Designing a minibinder against a SiaC family regulatory phosphoprotein

The target was a SiaC family regulatory phosphoprotein domain-containing protein from Persicobacteraceae.

Target sequence: MNDFYLKATAKTPEVRFESESGNFLFEGRSILENSVDFYKPLNEWLDSFLEVPTPKIHMDVKFEYFNTSSSKCLVEILRKLEKAHMSGKTKVHVDWYYEEEDEDMLDSGEDFRQIVNFPVQLCMMDDNY

Starting binder: SEDNIKYDPNDPKVIAEIKKLKAIAKKIKPVLRPYVLKNWLAKREYDDAGGGDVELKKKLDKVYAESDEKFEELDKKLYKIVEAIDKLSN

Structure prediction before any mutation:
Amino acid sequence: MNDFYLKATAKTPEVRFESESGNFLFEGRSILENSVDFYKPLNEWLDSFLEVPTPKIHMDVKFEYFNTSSSKCLVEILRKLEKAHMSGKTKVHVDWYYEEEDEDMLDSGEDFRQIVNFPVQLCMMDDNY
Amino acid sequence: SEDNIKYDPNDPKVIAEIKKLKAIAKKIKPVLRPYVLKNWLAKREYDDAGGGDVELKKKLDKVYAESDEKFEELDKKLYKIVEAIDKLSN
């Protein structure tokens, strides 16, 4: 199956989910009034990929900003990965990035690390330029 | 595909204005955490029960509706700020 790639815009992230490597990336901003429509093709791709996933999945989550609508879509994606991890089909690892003074993003990542059934690492972004 | 006015990305005034807009966006963003966590826990509970439990669906819908209502105005403000950053960056 092909990789899933979307180029970033001011309001939508770069999305790169590589089917051969299992390396997944979100980077940038997700500020959409209707995030469901934006994330629908990714969810369909992910459902297909998770039927026979790579042995490992590594996801980088590098959001600068995301709104409430986008956070629900991100939750749904991470839940799909968690189910696949718990089933033994794959091993999931997430690197969760936060900007230095973004306490809300850091605390959100810490909450996820304590709750989800796969490893989450908190990574400070070093790009305040 | 774009674009109107192009700004010099190395202009100190453009850089300073983008920095100010990003700082405002960061202040709007920190109010999301409690609702993101509530949404997560409600979604997990519903999914872990098999995704057919009527009472858990009602709970999930209430939690989602509450977070949507709370953040509607803030999401609109964040949208406008990001638009302004985009115009300055392109």
């Amino acid at each position: 199956m092909n990789d899933f790639y979307l180029k970033a815009t001011a309001k939508t992230p770069e999305v790169r989910f590589e089917s051969e490597s299992g390396n997944f990336l979100f980077e940038g901003r997700s500020i959409l009034e209707n995030s469901v429509d934006f994330y629908k093709p990714l969810n369909e791709w992910l459902d297909s990929f998770l039927e026979v996933p790579t042995p490992k999945i590594h996801m980088d989550v590098k959001f600068e900003y995301f709104n409430t609508s986008s956070s629900k879509c991100l939750v749904e994606i991470l839940r799909k990965l968690e189910k696949a991890h718990m089933s033994g089909k794959t091993k999931v690892h997430v690197d969760w990035y936060y900007e230095e003074e973004d306490e809300d993003m850091l605390d959100s990542g810490e909450d996820f690390r304590q709750i989800v059934n796969f490893p989450v690492q908190l990574c400070m972004m070093d790009d305040n330029y | 595909s774009e674009d109107n006015i192009k700004y010099d990305p190395n202009d100190p005034k453009v850089i300073a204005e983008i920095k100010k807009l990003k700082a405002i966006a960061k202040k709007i963003k920190p109010v999301l955490r409690p609702y993101v966590l509530k949404n997560w826990l409600a979604k997990r509970e519903y999914d872990d029960a098999g995704g057919g439990d009527v009472e858990l669906k009602k709970k999930l819908d209430k939690v989602y509706a509450e977070s949507d209502e709370k953040f509607e105005e803030l999401d609109k403000k964040l949208y406008k700020i990001v638009e302004a950053i985009d115009k300055l960056s392109n």

All structures and binding effects described here were inferred by computation, not observed in experiments.

Step 1. The binder's lysine 22 was changed to asparagine, leucine 41 to valine and arginine 44 to glutamine. Lys22 had sat near the target's like-charged Arg29, Leu41 against its Ile115, and Arg44 along its Arg79 while hydrogen bonding to the Ile115 backbone. Applied to the incumbent, here the starting binder, these changes were predicted to disfavor binding. No reliable placement emerged, and no single change could be blamed.

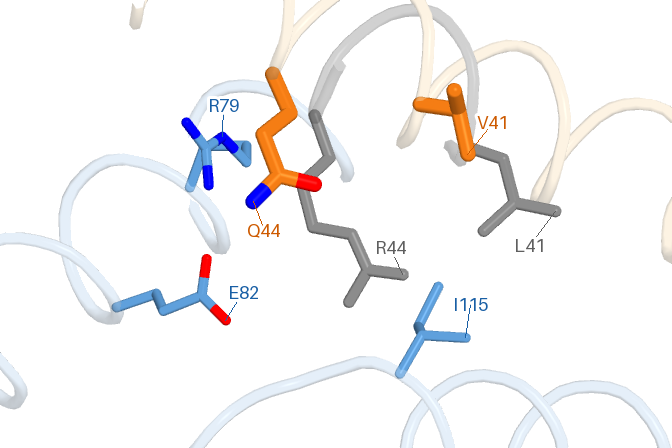
Binder arginine 44 to glutamine and leucine 41 to valine with target Arg79, Glu82 and Ile115 (old side chains gray, new ones orange, target residues blue). Only one of the repeated predictions is pictured each time, with dashes for its possible hydrogen bonds; the text follows the consensus of the predictions, so the two can differ.

Step 2. Binder lysine 26, which paired with target Glu99, became phenylalanine, and aspartate 86, which touched target Ala10, became arginine. These changes within the binding region had a neutral predicted influence, so the incumbent stayed. Phe26 lay against the target's Glu101 and Asp102, and Arg86 still touched Ala10. Binder Lys22 took over the salt bridge to Glu99, perhaps offsetting the loss.

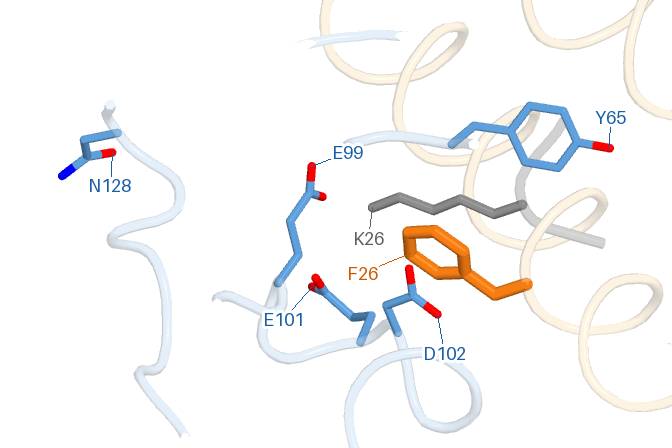
Binder lysine 26 to phenylalanine, with target Glu99, Glu101 and Asp102.

Step 3. Valine 82, on the binder's second helix against target Ala10, Arg29 and Ile31, became leucine. With this change in place, computed binding stayed level, and it was not kept. Leu82 rested on target Tyr65 instead, apparently trading one patch of contact for a comparable one.

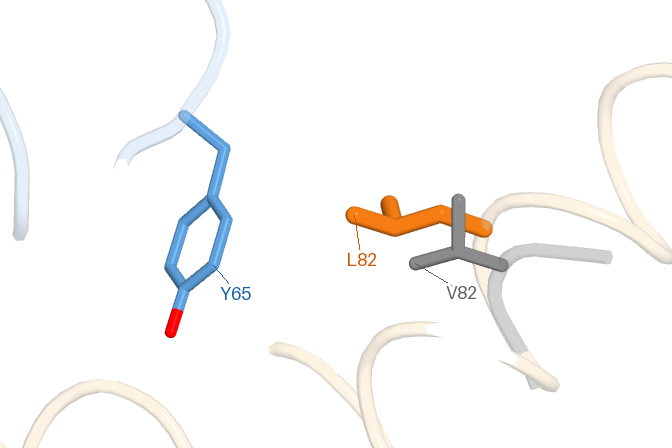
Binder valine 82 to leucine with target Tyr65, the old binder laid onto the new pose.

Step 4. The binder's arginine 33 went to asparagine, valine 36 to threonine and isoleucine 85 to aspartate. On the target, Arg33 had contacted Asp104 and Asp107 and paired with Asp111, Val36 had touched Phe112, and Ile85 had grazed Arg29. Applied to the incumbent, the set disfavored predicted binding and was dropped. The complex could not be modelled with confidence. Removing a positive charge from an acidic patch and putting a hydroxyl beside an aromatic ring were both plausible costs.

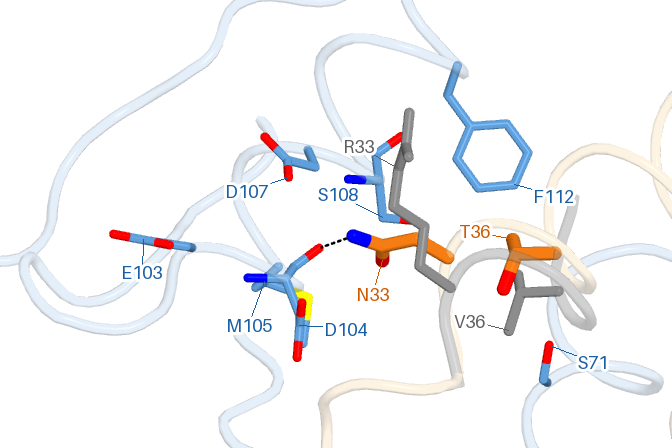
Binder arginine 33 to asparagine and valine 36 to threonine, with target Asp104, Asp107 and Phe112.

Step 5. Binder arginine 44, on the first helix, was changed to histidine, replacing the residue that lay along target Arg79 and bonded to the Ile115 backbone. This change in the binding region was predicted to disfavor binding and was discarded. The binder's position became uncertain. Histidine is shorter and mostly uncharged, so it probably could not reproduce arginine's long reach to the backbone.

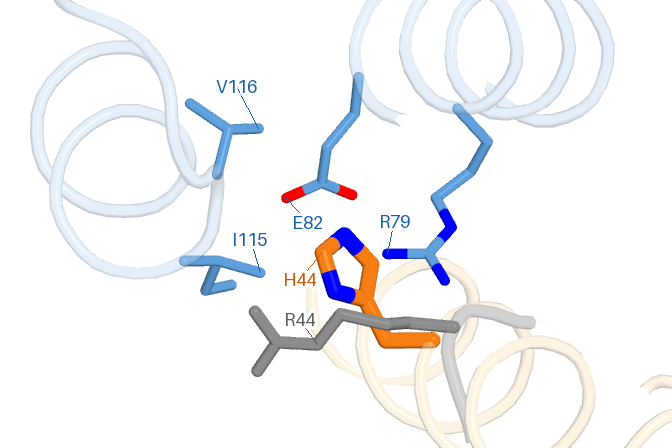
Binder arginine 44 to histidine, with target Arg79, Glu82, Ile115 and Val116.

Step 6. Binder arginine 44 to histidine was combined with glutamate 83 to lysine. Arg44 had the same target partners, Arg79 and Ile115, while Glu83 only brushed target Lys11. With both in place, predicted binding fell, and the incumbent stood. Again there was no trustworthy complex. The histidine had done that alone, so this revealed little about Lys83 except that it offered no rescue.

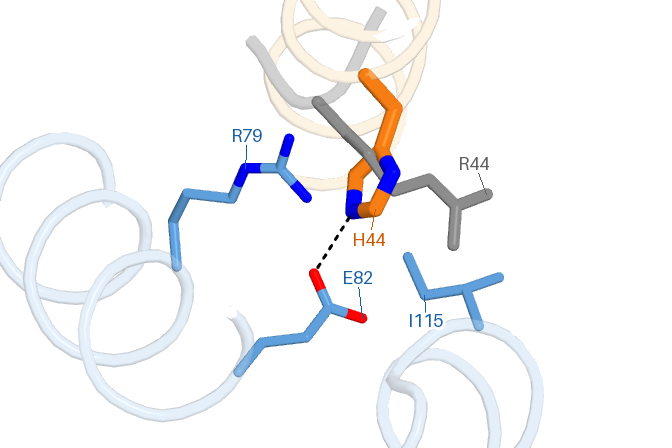
Binder arginine 44 to histidine, with target Arg79, Glu82 and Ile115.

Step 7. Binder leucine 32, on the first helix and in only faint contact with target Phe66, Asn67, Thr68 and Asp104, became arginine. Applied to the incumbent, the change favored computed binding and was carried forward. Arg32 hydrogen bonded to the Phe66 backbone and lay against Asn67, while binder Asp75 gained a bond to the target's Thr68 backbone. A long hydrogen-bond donor seemed to suit this polar stretch, which leucine had left largely unused.

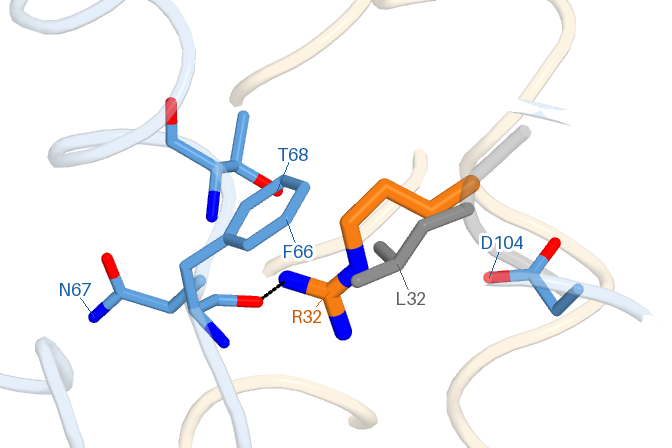
Binder leucine 32 to arginine, with target Phe66, Asn67, Thr68 and Asp104.

Step 8. Binder leucine 41, resting on target Ile115, became glutamate. This change in the binding region was expected to disfavor binding and was not kept. Glu41 made no consistent contact with the target, and binder Asp47 lost its salt bridge to target Arg79. New polar contacts from the binder's second helix did not compensate, probably because a carboxylate is a poor partner for an isoleucine.

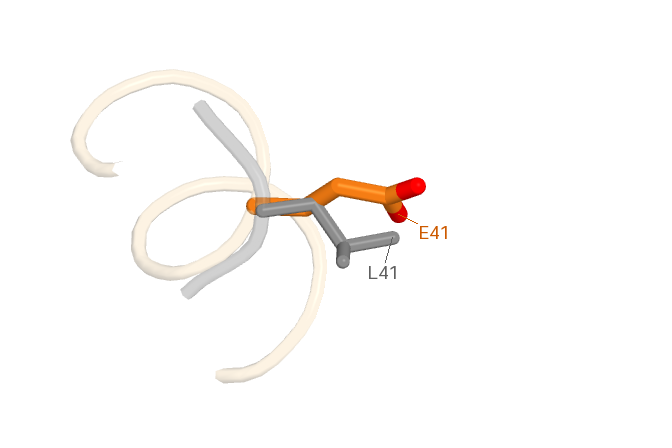
Binder leucine 41 to glutamate, the old binder laid onto the new pose, with no target residue close enough to draw.

Step 9. Binder arginine 33, now paired with target Asp107 and Asp111, became asparagine, and tyrosine 79, against target Lys11 and Ile31, became isoleucine. With these in place, modelled binding fell, so the incumbent remained. Asn33 hydrogen bonded to target Ser108, and Ile79 touched target Ile31 and Glu33. The lost salt bridges were a likely cause, consistent with step 4, although Asn33 was never tried alone.

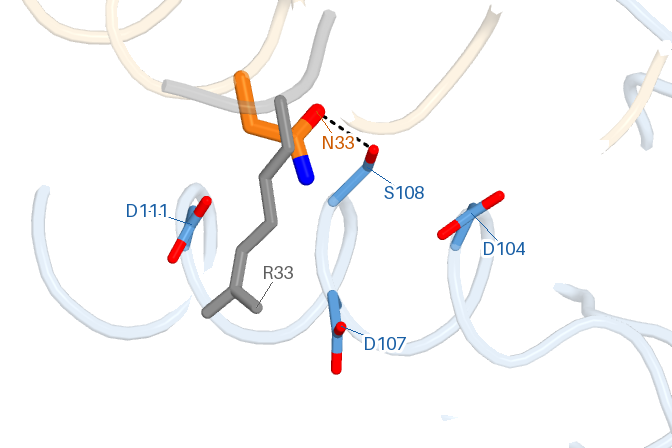
Binder arginine 33 to asparagine, with target Asp107, Ser108 and Asp111.

Step 10. Binder alanine 25, against target Tyr65, became glutamate, and valine 36, against target Phe112, became isoleucine. Applied to the incumbent, the pair was predicted to favor binding strongly, and both were adopted. Glu25 kept Tyr65 and formed a salt bridge with target Arg29, while Ile36 kept Phe112 and reached target Ser71. Better charge pairing and fuller hydrophobic packing could each have contributed, but their shares could not be separated.

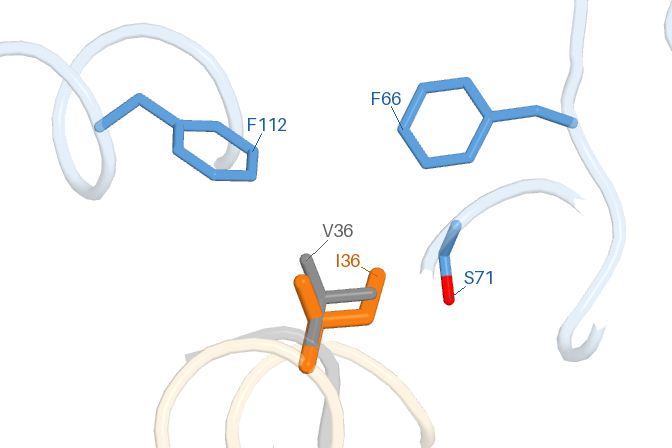
Binder valine 36 to isoleucine, with target Phe66, Ser71 and Phe112.

Step 11. Binder leucine 21, touching target Arg29, became tyrosine, and tyrosine 64, contacting target Lys72, became tryptophan. These changes in the binding region had a neutral computed influence and were left behind. Tyr21 only skimmed target Arg29 and Tyr65, while Trp64 covered Lys72 and Glu76. Binder Glu25 lost its salt bridge, but the binder's N-terminal loop gained contact with target Ala8 and Ala10, so gains and losses may have cancelled.

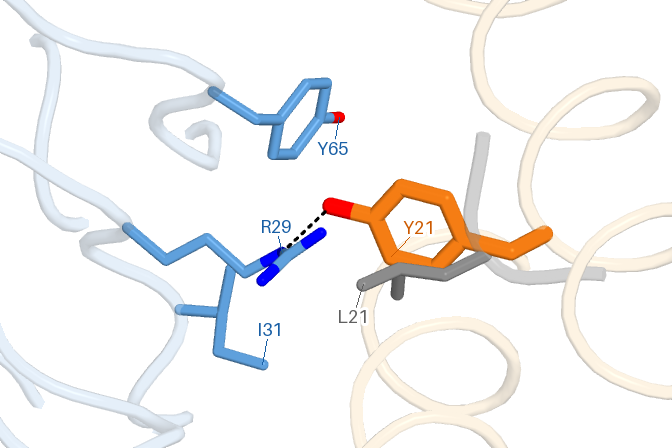
Binder leucine 21 to tyrosine, with target Arg29, Ile31 and Tyr65.

Step 12. Binder serine 67, which grazed target Thr68 and Lys72, became aspartate, and aspartate 68, which paired with that lysine, became proline. With both in place, predicted binding fell sharply, and neither was kept. Asp67 took over the salt bridge, while Pro68 had no stable target partner. Proline lacks the backbone NH a helix needs, so distortion of the second helix was a likelier explanation than charge.

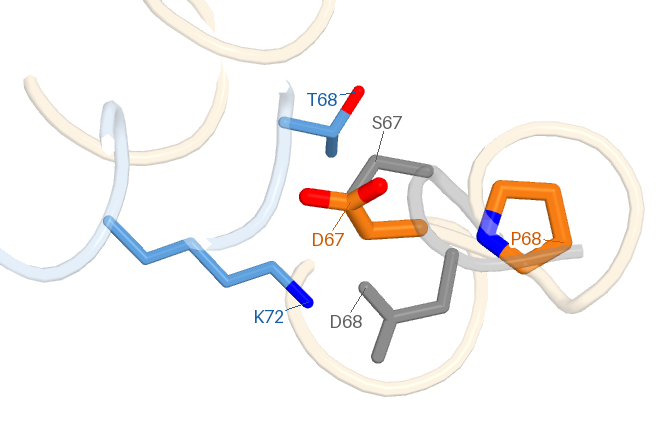
Binder serine 67 to aspartate and aspartate 68 to proline, with target Thr68 and Lys72.

Step 13. Binder leucine 37, against target Asp111 and Ile115, became valine, and aspartate 75, hydrogen bonded to target Thr68, became glutamate. Applied to the incumbent, these changes favored modelled binding and were retained. Val37 kept the same partners, and Glu75 bonded to both the side chain and backbone of Thr68. Binder Arg44 also paired with target Glu82, though binder Arg32 shed some contacts. Glutamate's extra reach may have helped, but it was not tested separately.

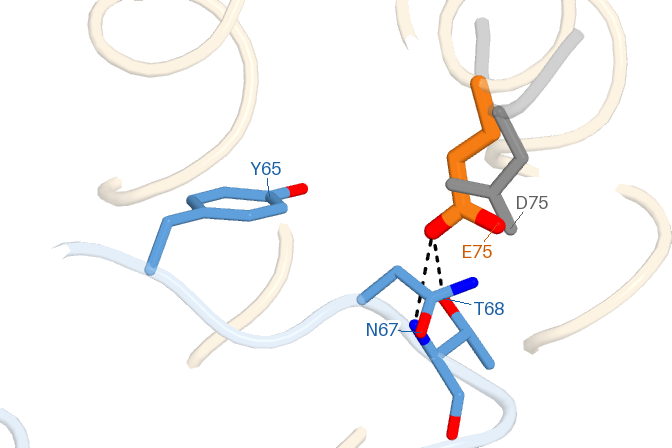
Binder aspartate 75 to glutamate, with target Tyr65, Asn67 and Thr68.

Step 14. The binder's lysine 6 went to asparagine, tryptophan 40 to phenylalanine and lysine 43 to leucine. Lys6 had run along target Lys7, Ala8 and Thr9. Trp40 had sat among target Val75, Leu78, Arg79, Phe112, Ile115 and Val116, and Lys43 had touched Val75. Together, these changes in the binding region were predicted to favor binding, giving a new incumbent. Asn6 touched Thr9 and bonded to the target's Ala10 backbone, Phe40 kept the tryptophan's partners except Phe112, and Leu43 spread over target Val75, Glu76 and Arg79. Removing lysines from near positive target residues may have helped, as may leucine's nonpolar surface.

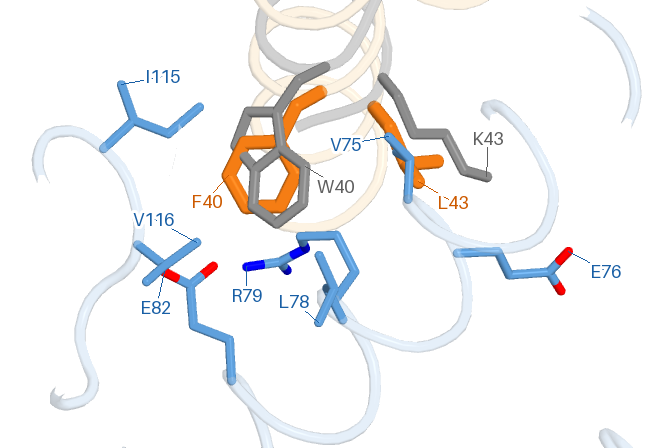
Binder tryptophan 40 to phenylalanine and lysine 43 to leucine, with target Val75, Leu78, Arg79 and Ile115.

Step 15. Binder leucine 21 became glutamate, lysine 26 became arginine and arginine 44 became asparagine. On the target, Leu21 had touched Arg29 and Ile31, and Lys26 had brushed Asp104. Arg44 had engaged Glu82 and the Ile115 backbone while lying against the like-charged Arg79. With these changes in place, computed binding fell steeply, and they were discarded. No dependable arrangement was found, as with every replacement of Arg44, which made its loss the leading suspect.

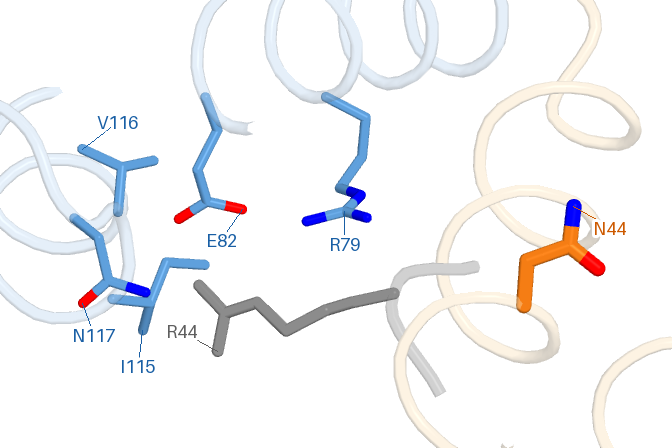
Binder arginine 44 to asparagine with target Arg79, Glu82 and Ile115, the variant laid onto the earlier design's pose.

Step 16. Binder leucine 43, on target Val75, Glu76 and Arg79, became phenylalanine, and glutamate 83, paired with target Lys11, became valine. Applied to the incumbent, the pair was predicted to be binding-neutral and was not adopted. Phe43 covered the same residues as leucine, while Val83 hardly reached Lys11. Position 43 seemed to accept either hydrophobic shape, and the salt bridge looked dispensable, unless opposing effects cancelled.

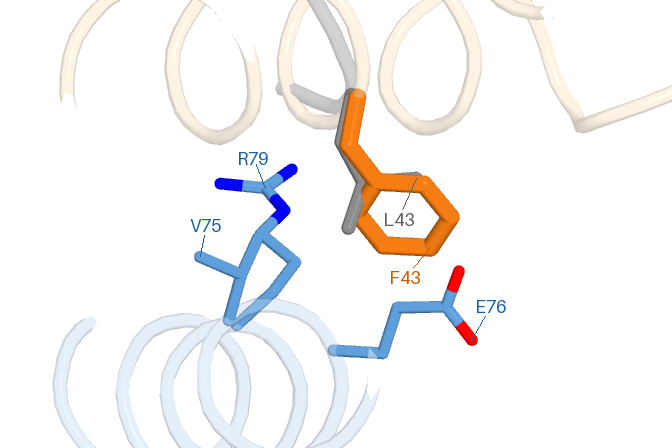
Binder leucine 43 to phenylalanine, with target Val75, Glu76 and Arg79.

Step 17. Binder lysine 29 became glutamate and phenylalanine 71 became histidine. Lys29 had bonded to the target's Glu64 backbone, paired with its Asp102 and touched its Tyr65 and Asp104, while Phe71 had grazed target Thr68. These changes in the binding region strongly disfavored predicted binding, and the incumbent stayed. Glu29 still touched Tyr65 but brought negative charge close to Asp102 and Asp104, and His71 had no lasting target contact. Turning attraction into repulsion probably accounted for much of the drop.

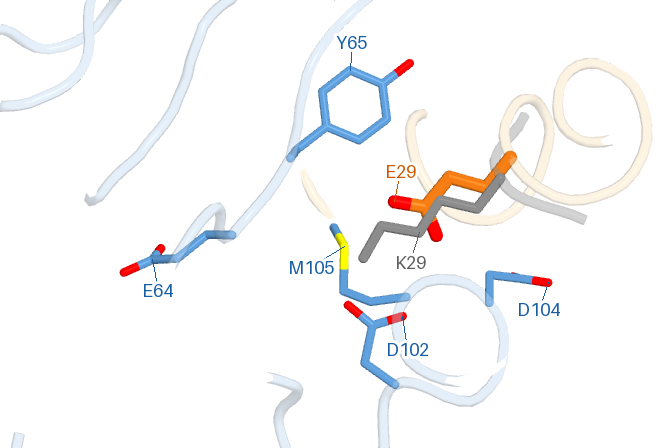
Binder lysine 29 to glutamate, with target Glu64, Tyr65, Asp102 and Asp104.

Step 18. Binder isoleucine 24 became leucine, glutamate 25 became lysine and arginine 32 became leucine. Ile24 had no regular target partner, Glu25 had paired with target Arg29 and touched Tyr65, and Arg32 had bonded to target Tyr65 and the Phe66 backbone. With these in place, modelled binding fell, and they were dropped. Leu24 stayed out of contact, Lys25 kept Tyr65 and paired with target Glu64, and Leu32 merely touched target Thr68. The binder's N-terminal loop also lost contacts. Giving up Arg32's hydrogen bonds likely mattered, since this reversed step 7.

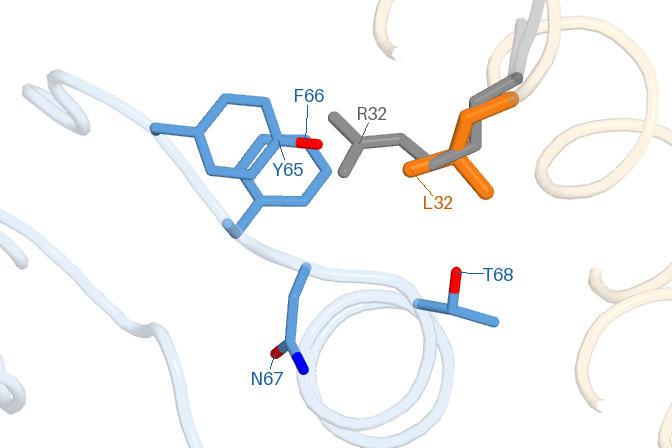
Binder arginine 32 to leucine, with target Tyr65, Phe66, Asn67 and Thr68.

The best design overall came from step 14 and included the changes from steps 7, 10 and 13. It was predicted to bind far better than the starting binder, with a confidently modelled interface.

Final binder: SEDNINYDPNDPKVIAEIKKLKAIEKKIKPVRRPYIVKNFLALREYDDAGGGDVELKKKLDKVYAESDEKFEELEKKLYKIVEAIDKLSN

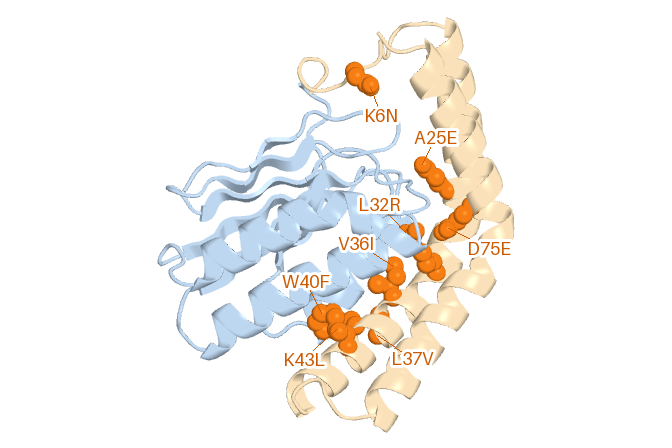
The whole final complex, with the target pale blue, the binder pale orange and side chains that differ from the start as orange spheres.

Against this target, the predictions favored a first helix with a hydrophobic middle flanked by well-matched charges. Binder Ile36, Val37, Phe40 and Leu43 covered the target's surface around Val75, Leu78, Phe112 and Ile115, with leucine preferred over glutamate at neighboring position 41. Long, positive side chains were favored at binder positions 29 and 33, facing the target's aspartates, at 32, reaching its Phe66 backbone, and at 44, reaching its Glu82 and Ile115 backbone. Positions 32 and 44 had the clearest evidence, from single changes.

The best model also placed binder acids at 25, 47, 48 and 68 against the target's Arg29, Arg79, Lys83 and Lys72, with binder Glu75 on target Thr68 and binder Asn6 on the target's Ala10 backbone. These had weaker support, being untested or changed only in groups. The predictions argued against shortening Arg33 or Arg44, returning position 32 to leucine, putting an acid at 29 or 41, and placing proline within the second helix.